The target is a glutaredoxin domain-containing protein from Bacillaceae, possibly a single domain of the full protein.

Target sequence: MKKNYGVTVFTMPHCPACINLKKWLIKENITFTEKDIIKDLKAQKEFEDLSLKYTPTIFIENGEETHKFIGAPIKELEKILLSESSSK

Starting nanobody, numbered sequentially along the chain: QVQLVESGGGLVQAGGSLRLSCAASGSIAGAMYSGWYRQAPGKQRELVAAIYGNGGIDYADSVKGRFTLSRDNAKNTVYLQMNSLKPEDTAVYYCNVLLDGAYWGQGTQVTVSS

All structures and binding effects here are computational estimates, and only experiments could confirm them.

Candidate 1 makes the swaps Y33W, N54D and L98I in the starting design, which serves as the initial reference. It is strongly disfavored by the calculation. In the reference, binder Y33 in CDR1 rests against target I38, N54 in CDR2 hydrogen-bonds to the backbone of target H14, and L98 in CDR3 grazes target I37. The candidate yields no reliable complex, so neither the larger ring, the new charge nor the altered branching can be singled out.

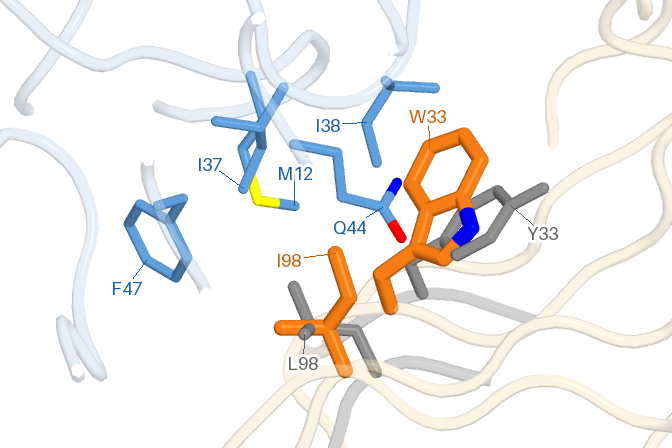
Binder swaps L98I and Y33W near target I37, I38 and Q44, with old side chains in gray, new ones in orange and target residues in blue. Each close-up shows one of several predicted models, with close polar atoms joined by dashes; the description keeps to bonds found in a majority of the models.

Candidate 2 combines Y52L, I57H and A102K, and the predicted effect is strongly negative. Binder Y52 in CDR2 had covered target P13, H14 and I38, while I57 only brushed target H14 and A102 only brushed target Q44 and E48. Removing the broad aromatic contact is a plausible cost, but the model cannot place this candidate with confidence.

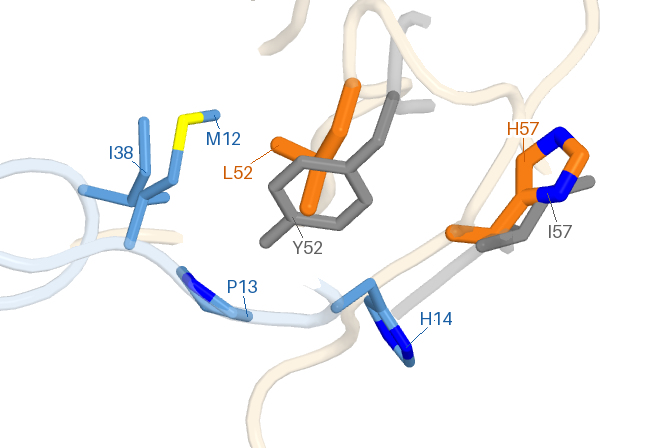
Binder swaps Y52L and I57H beside target P13, H14 and I38.

Candidate 3 carries Y33K and D100Y, and the calculation is essentially indifferent. Binder K33 lies against target I38 as the tyrosine did, presumably through the hydrocarbon part of its side chain, which suggests that a ring is not required there. In CDR3, Y100 turns a faint contact with target K53 into a backbone hydrogen bond, with no net gain for the pair. The reference stays.

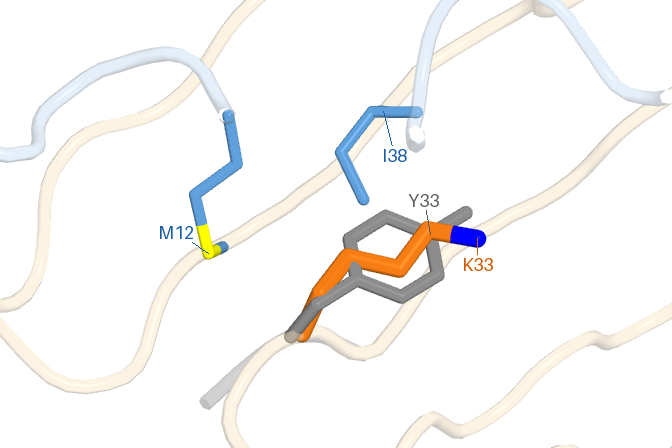
Binder swap Y33K next to target M12 and I38.

Candidate 4 is the single swap G56A in CDR2, and it is favored by the calculation. The glycine hardly reached target H14, whereas the alanine methyl group sits against it. That added contact, perhaps helped by a stiffer loop, appears to outweigh the loss of packing between binder Y52 and target I38. This candidate becomes the reference.

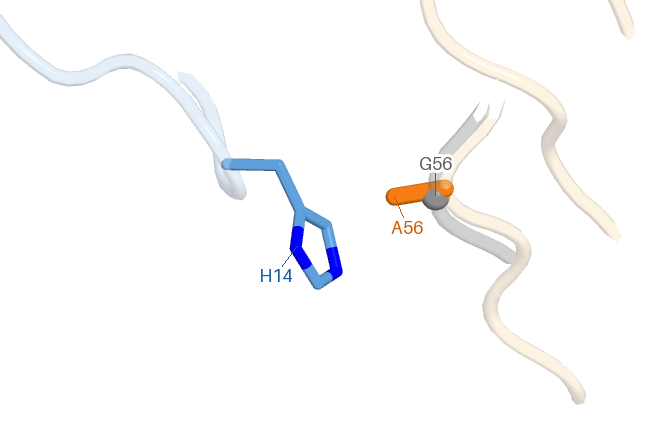
Binder swap G56A beside target H14.

With Y52H alone, candidate 5 has a negative predicted effect. Binder H52 still contacts target P13 and H14, as the tyrosine does in the reference, so the contacts do not explain the drop. The smaller ring may cover this loop less completely.

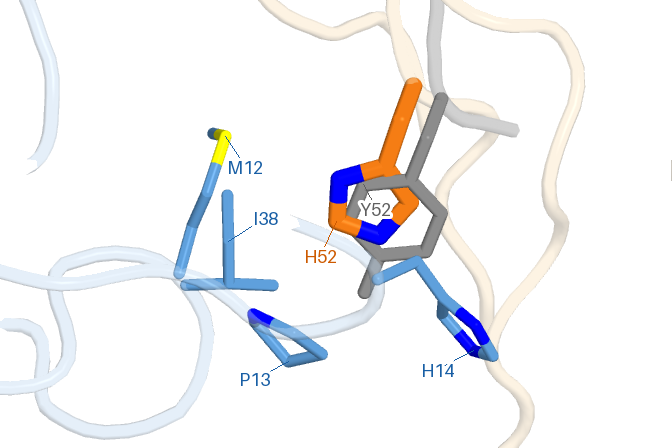
Binder swap Y52H near target M12, P13, H14 and I38.

Candidate 6 pairs A56H with N96T and is disfavored. Binder H56 keeps the contact with target H14, but in CDR3, T96 loses the hydrogen bond that asparagine made to target Q44, probably for lack of reach. In the binder framework, Y37 gains a hydrogen bond to target Q44, and W104 shifts from target L41 to Q44. Binder Y33 also picks up target M12, yet these new contacts do not make up the difference.

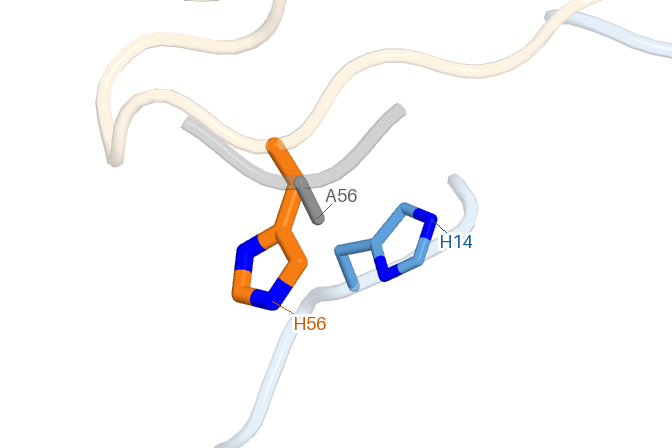
Binder swap A56H beside target H14.

For candidate 7, with Y33F, A50L and D58N, the predicted effect is strongly negative. In the reference, binder Y33 leans on target I38, A50 in CDR2 just reaches that same residue, and D58 both touches and hydrogen-bonds to target H14. No dependable pose emerges for the candidate. Crowding by leucine or loss of the aspartate charge could contribute, but neither is tested alone.

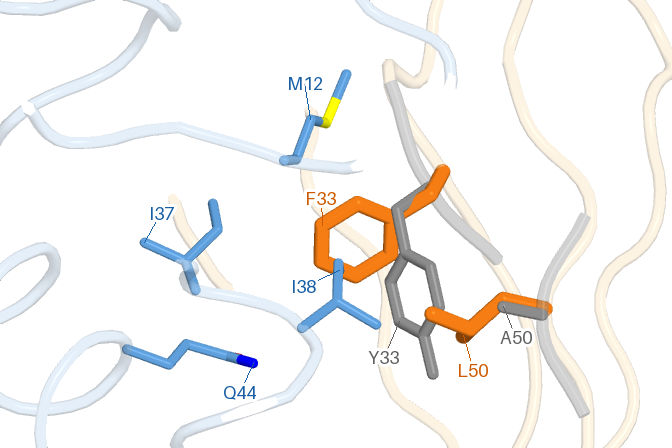
Binder swaps Y33F and A50L near target I37, I38 and Q44.

Candidate 8 introduces Y33L, A50P and Y52T, and the calculation strongly disfavors it. The swaps remove the binder tyrosines that met target I38, P13 and H14, and add a proline that could distort the strand leading into the CDR2 loop. The binding mode becomes too uncertain to read new contacts from.

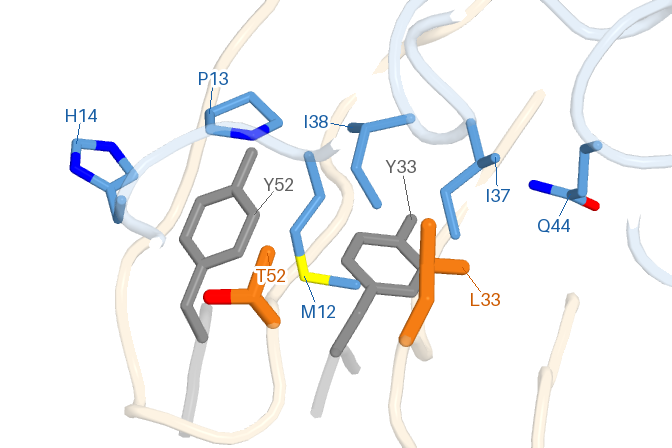
Binder swaps Y52T and Y33L near target P13, H14 and I38.

Candidate 9, with N54D, A56Q and L99F, is disfavored. Binder D54 loses the hydrogen bond to the backbone of target H14 and is left only skimming that residue. Aspartate lacks the donor group of asparagine, which may be why. Binder Q56 keeps its packing on target H14 and adds a hydrogen bond, while F99 comes just within reach of target K53, but the combination still falls short of the reference.

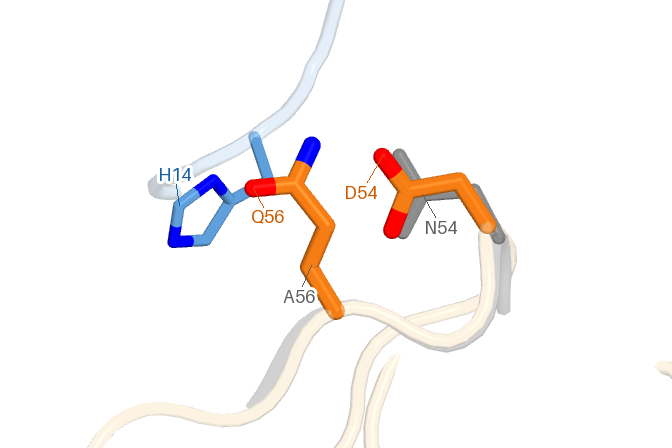
Binder swaps A56Q and N54D around target H14.

Candidate 10 changes only M32W in CDR1, and its predicted effect is negative. Tryptophan meets target M12 and Y54 just as methionine does, and binder Y52 even regains target I38. The contacts offer no clear reason, though a flexible methionine may fit between these target residues better than a large, rigid ring.

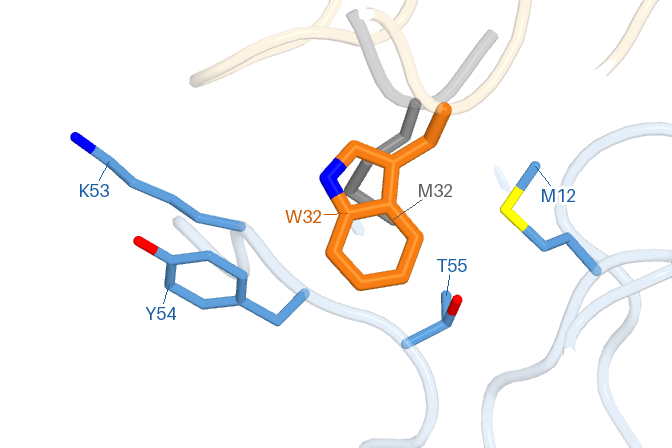
Binder swap M32W near target M12, K53 and Y54.

The swaps M32N, A50F and D58L make up candidate 11, which is strongly disfavored and has no trustworthy pose. It puts a polar group where binder M32 met target M12 and Y54, a bulky ring where A50 approached target I38, and a nonpolar group where D58 hydrogen-bonded to target H14. Any of these could be a mismatch.

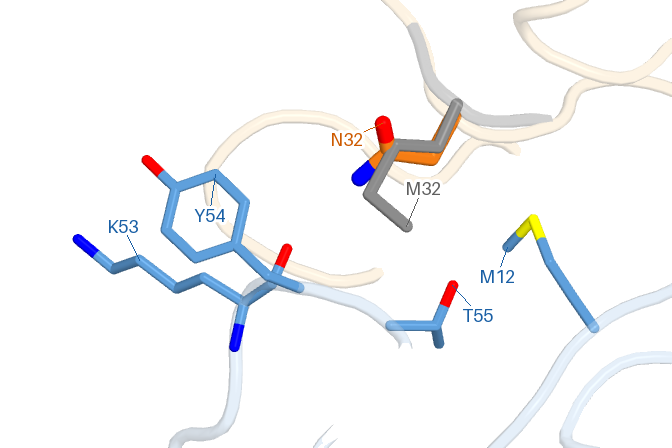
Binder swap M32N near target M12, K53 and Y54, with the variant overlaid on the earlier design's pose.

Candidate 12 combines A56V and L98S, with a negative predicted effect. Binder V56 touches target H14 as alanine did. The short, polar S98 gives up the contact that leucine makes with target F47 in the reference, and the hydrogen bond from binder N96 to target Q44 also disappears. Binder Y52 recovers target I38, but the looser hold of CDR3 on this target helix seems to matter more.

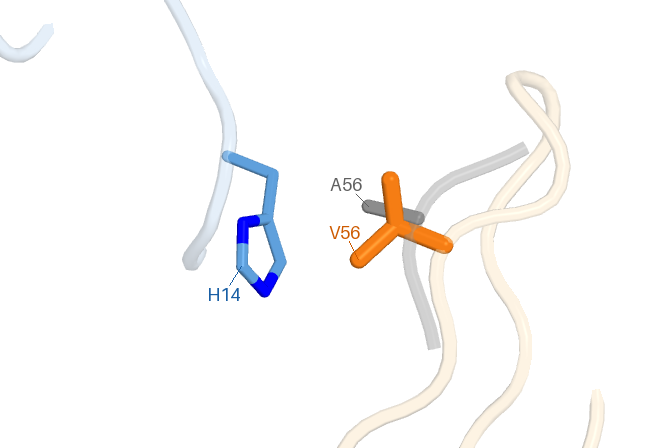
Binder swap A56V beside target H14.

Candidate 13 is N96Q alone, and the calculation disfavors it. Binder Q96 still hydrogen-bonds to target Q44, so no lost contact accounts for the result. The extra methylene may make the same bond harder to form in a relaxed geometry.

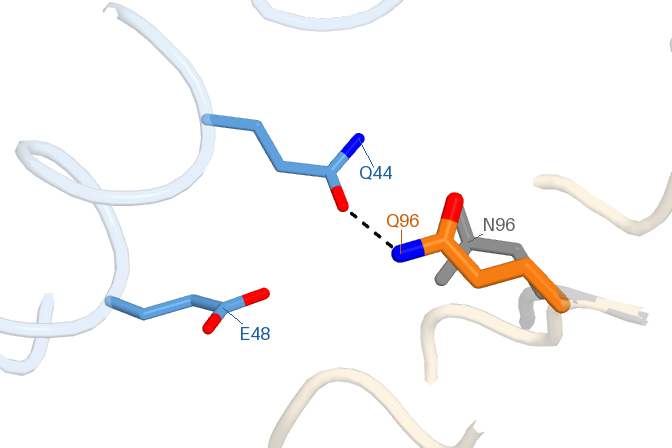
Binder swap N96Q near target Q44 and E48.

Candidate 14 brings together M32I, Y33H and D100H, and the predicted effect is about neutral. Binder I32 retains target M12 but loses Y54, H33 stays against target I38, and H100 drops the faint contact with target K53. Elsewhere, binder Y52 gains target I38 and binder L98 gains target Q44. Gains and losses appear to cancel, and the reference is unchanged.

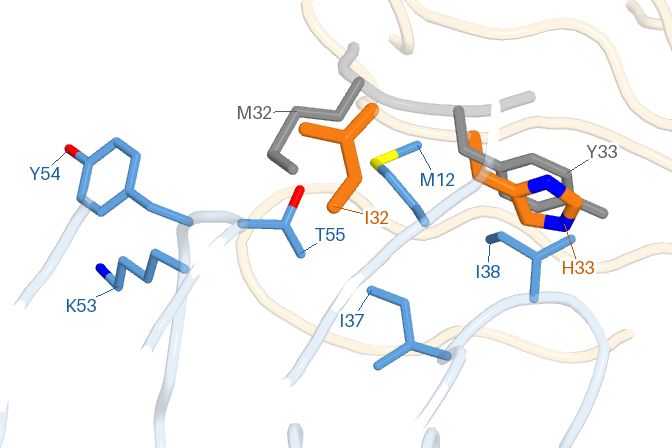
Binder swaps M32I and Y33H near target M12, I38 and Y54.

Candidate 15 carries G30D, Y33M and G101R, and the predicted effect is positive. Binder position 30 has no lasting contact before or after, and M33 preserves the packing against target I38. In CDR3, R101 reaches target E48 and forms a salt bridge where glycine offered nothing. Binder A102 stops packing against target E48, while binder Y52 gains target I38 and binder L98 gains target Q44. The charge pair is the likeliest source of the improvement, although it is not isolated. All three swaps enter the reference.

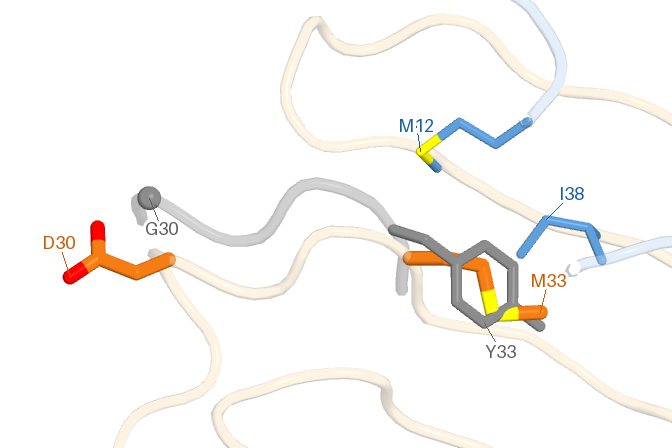
Binder swaps Y33M and G30D, with target M12 and I38.

Candidate 16, with I57V, D58L and L98F, is strongly disfavored by the calculation. Binder L58 cannot hydrogen-bond to target H14 and lies against target P13 and K39 instead, while V57 barely reaches target H14. Binder F98 extends the contact with target Q44 to F47 and E48, binder M32 gains target K53, and binder A102 leaves target Q44. The wider packing does not rescue the candidate, which suggests that the lost polar link to target H14 is costly.

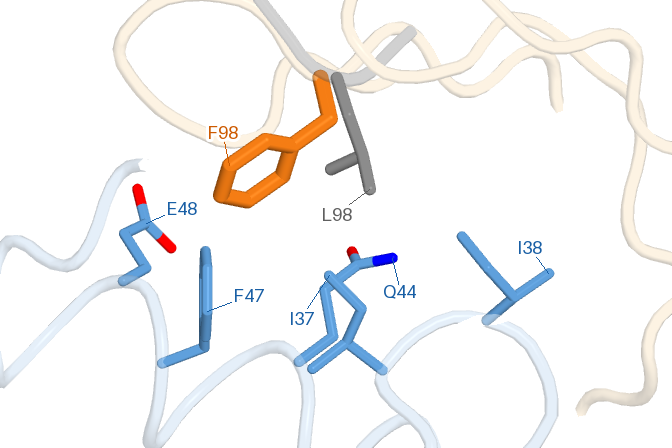
Binder swap L98F near target Q44, F47 and E48.

Candidate 17 pairs Y52E with D58T and is favored. Binder E52 gives up the tyrosine's contact with target P13 but keeps M12, H14 and I38. It also hydrogen-bonds to the target H14 side chain and to the backbone of H14 and C15, where a carboxylate is well suited to accept bonds from amide NH groups. Binder T58 packs less against target H14 but retains its hydrogen bond, so a negative charge seems unnecessary at 58 in this setting. Binder M32 gains target K53 and Y54, and binder A50 gains target I38, while binder L98 and A102 lose target Q44. Both swaps are carried into the new reference.

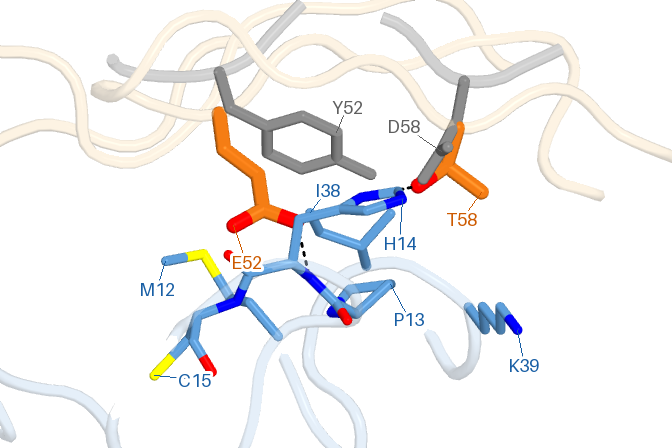
Binder swaps Y52E and D58T near target P13, H14, C15 and I38.

In candidate 18, the swaps E52Q, T58Y and N96D have a negative predicted effect. Binder Q52 touches target M12, P13 and H14 but loses I38 and all the hydrogen bonds that glutamate made. Binder Y58 leaves target H14 to lie against P13 and K39, hydrogen-bonding to the latter. Binder D96 keeps the bond to target Q44, and binder Y37 adds one, while binder A50 loses target I38 and binder L98 loses target F47. The dismantled network around target H14 is the most plausible cause, though the swaps are not separated.

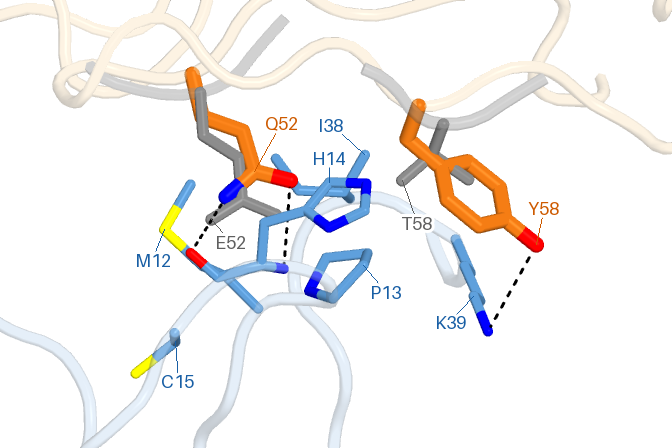
Binder swaps E52Q and T58Y near target H14, C15 and K39.

The best design overall is candidate 17, which carries G30D, Y33M, Y52E, G56A, D58T and G101R. The calculation strongly favors it over the start and models its interface with confidence.

Final sequence: QVQLVESGGGLVQAGGSLRLSCAASGSIADAMMSGWYRQAPGKQRELVAAIEGNGAITYADSVKGRFTLSRDNAKNTVYLQMNSLKPEDTAVYYCNVLLDRAYWGQGTQVTVSS

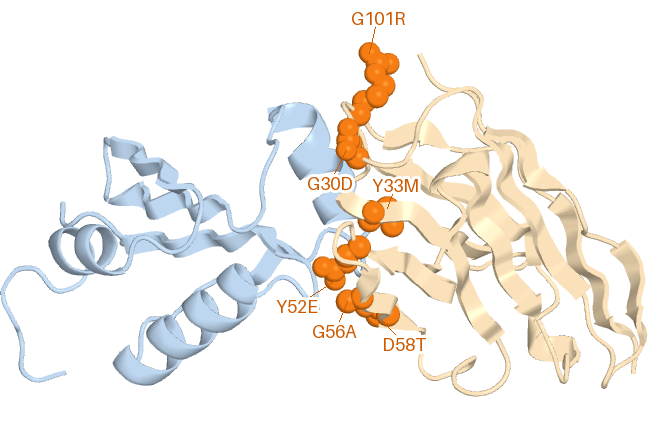
The whole final complex, with the target in pale blue, the binder in pale orange and side chains that differ from the start as orange spheres.

Against this target, the predictions favor a CDR2 that surrounds target H14 with hydrogen-bonding groups. Glutamate at binder 52 engages target H14 and the backbone through C15, asparagine at 54 bonds to the H14 backbone, and threonine or aspartate at 58 bonds to its side chain. Alanine at binder 56 adds a small packing surface and is the only improvement shown by a single swap. Larger residues there appear only in disfavored combinations.

The predictions also favor nonpolar cover for the neighboring surfaces. Binder M32 meets target M12, F47, K53 and Y54, while binder M33, L47 and A50 gather around target I38, with lysine and histidine apparently tolerated at 33. In the binder framework, Y37 bonds to the backbone of target I38 and joins R45 and W104 against target L41. Along the target helix, the preferred CDR3 offers asparagine at 96 for target Q44, leucine at 98 for target F47 and arginine at 101 for target E48, which also bonds to the backbone of binder A102.

The single swaps the predictions argue against are tryptophan at binder 32, histidine at 52 and glutamine at 96. Evidence from combined swaps is less certain, but it points away from aspartate at binder 54, leucine or tyrosine at 58, serine at 98 and replacement of alanine at 50. Extra packing elsewhere is not predicted to make up for lost hydrogen bonds to target H14.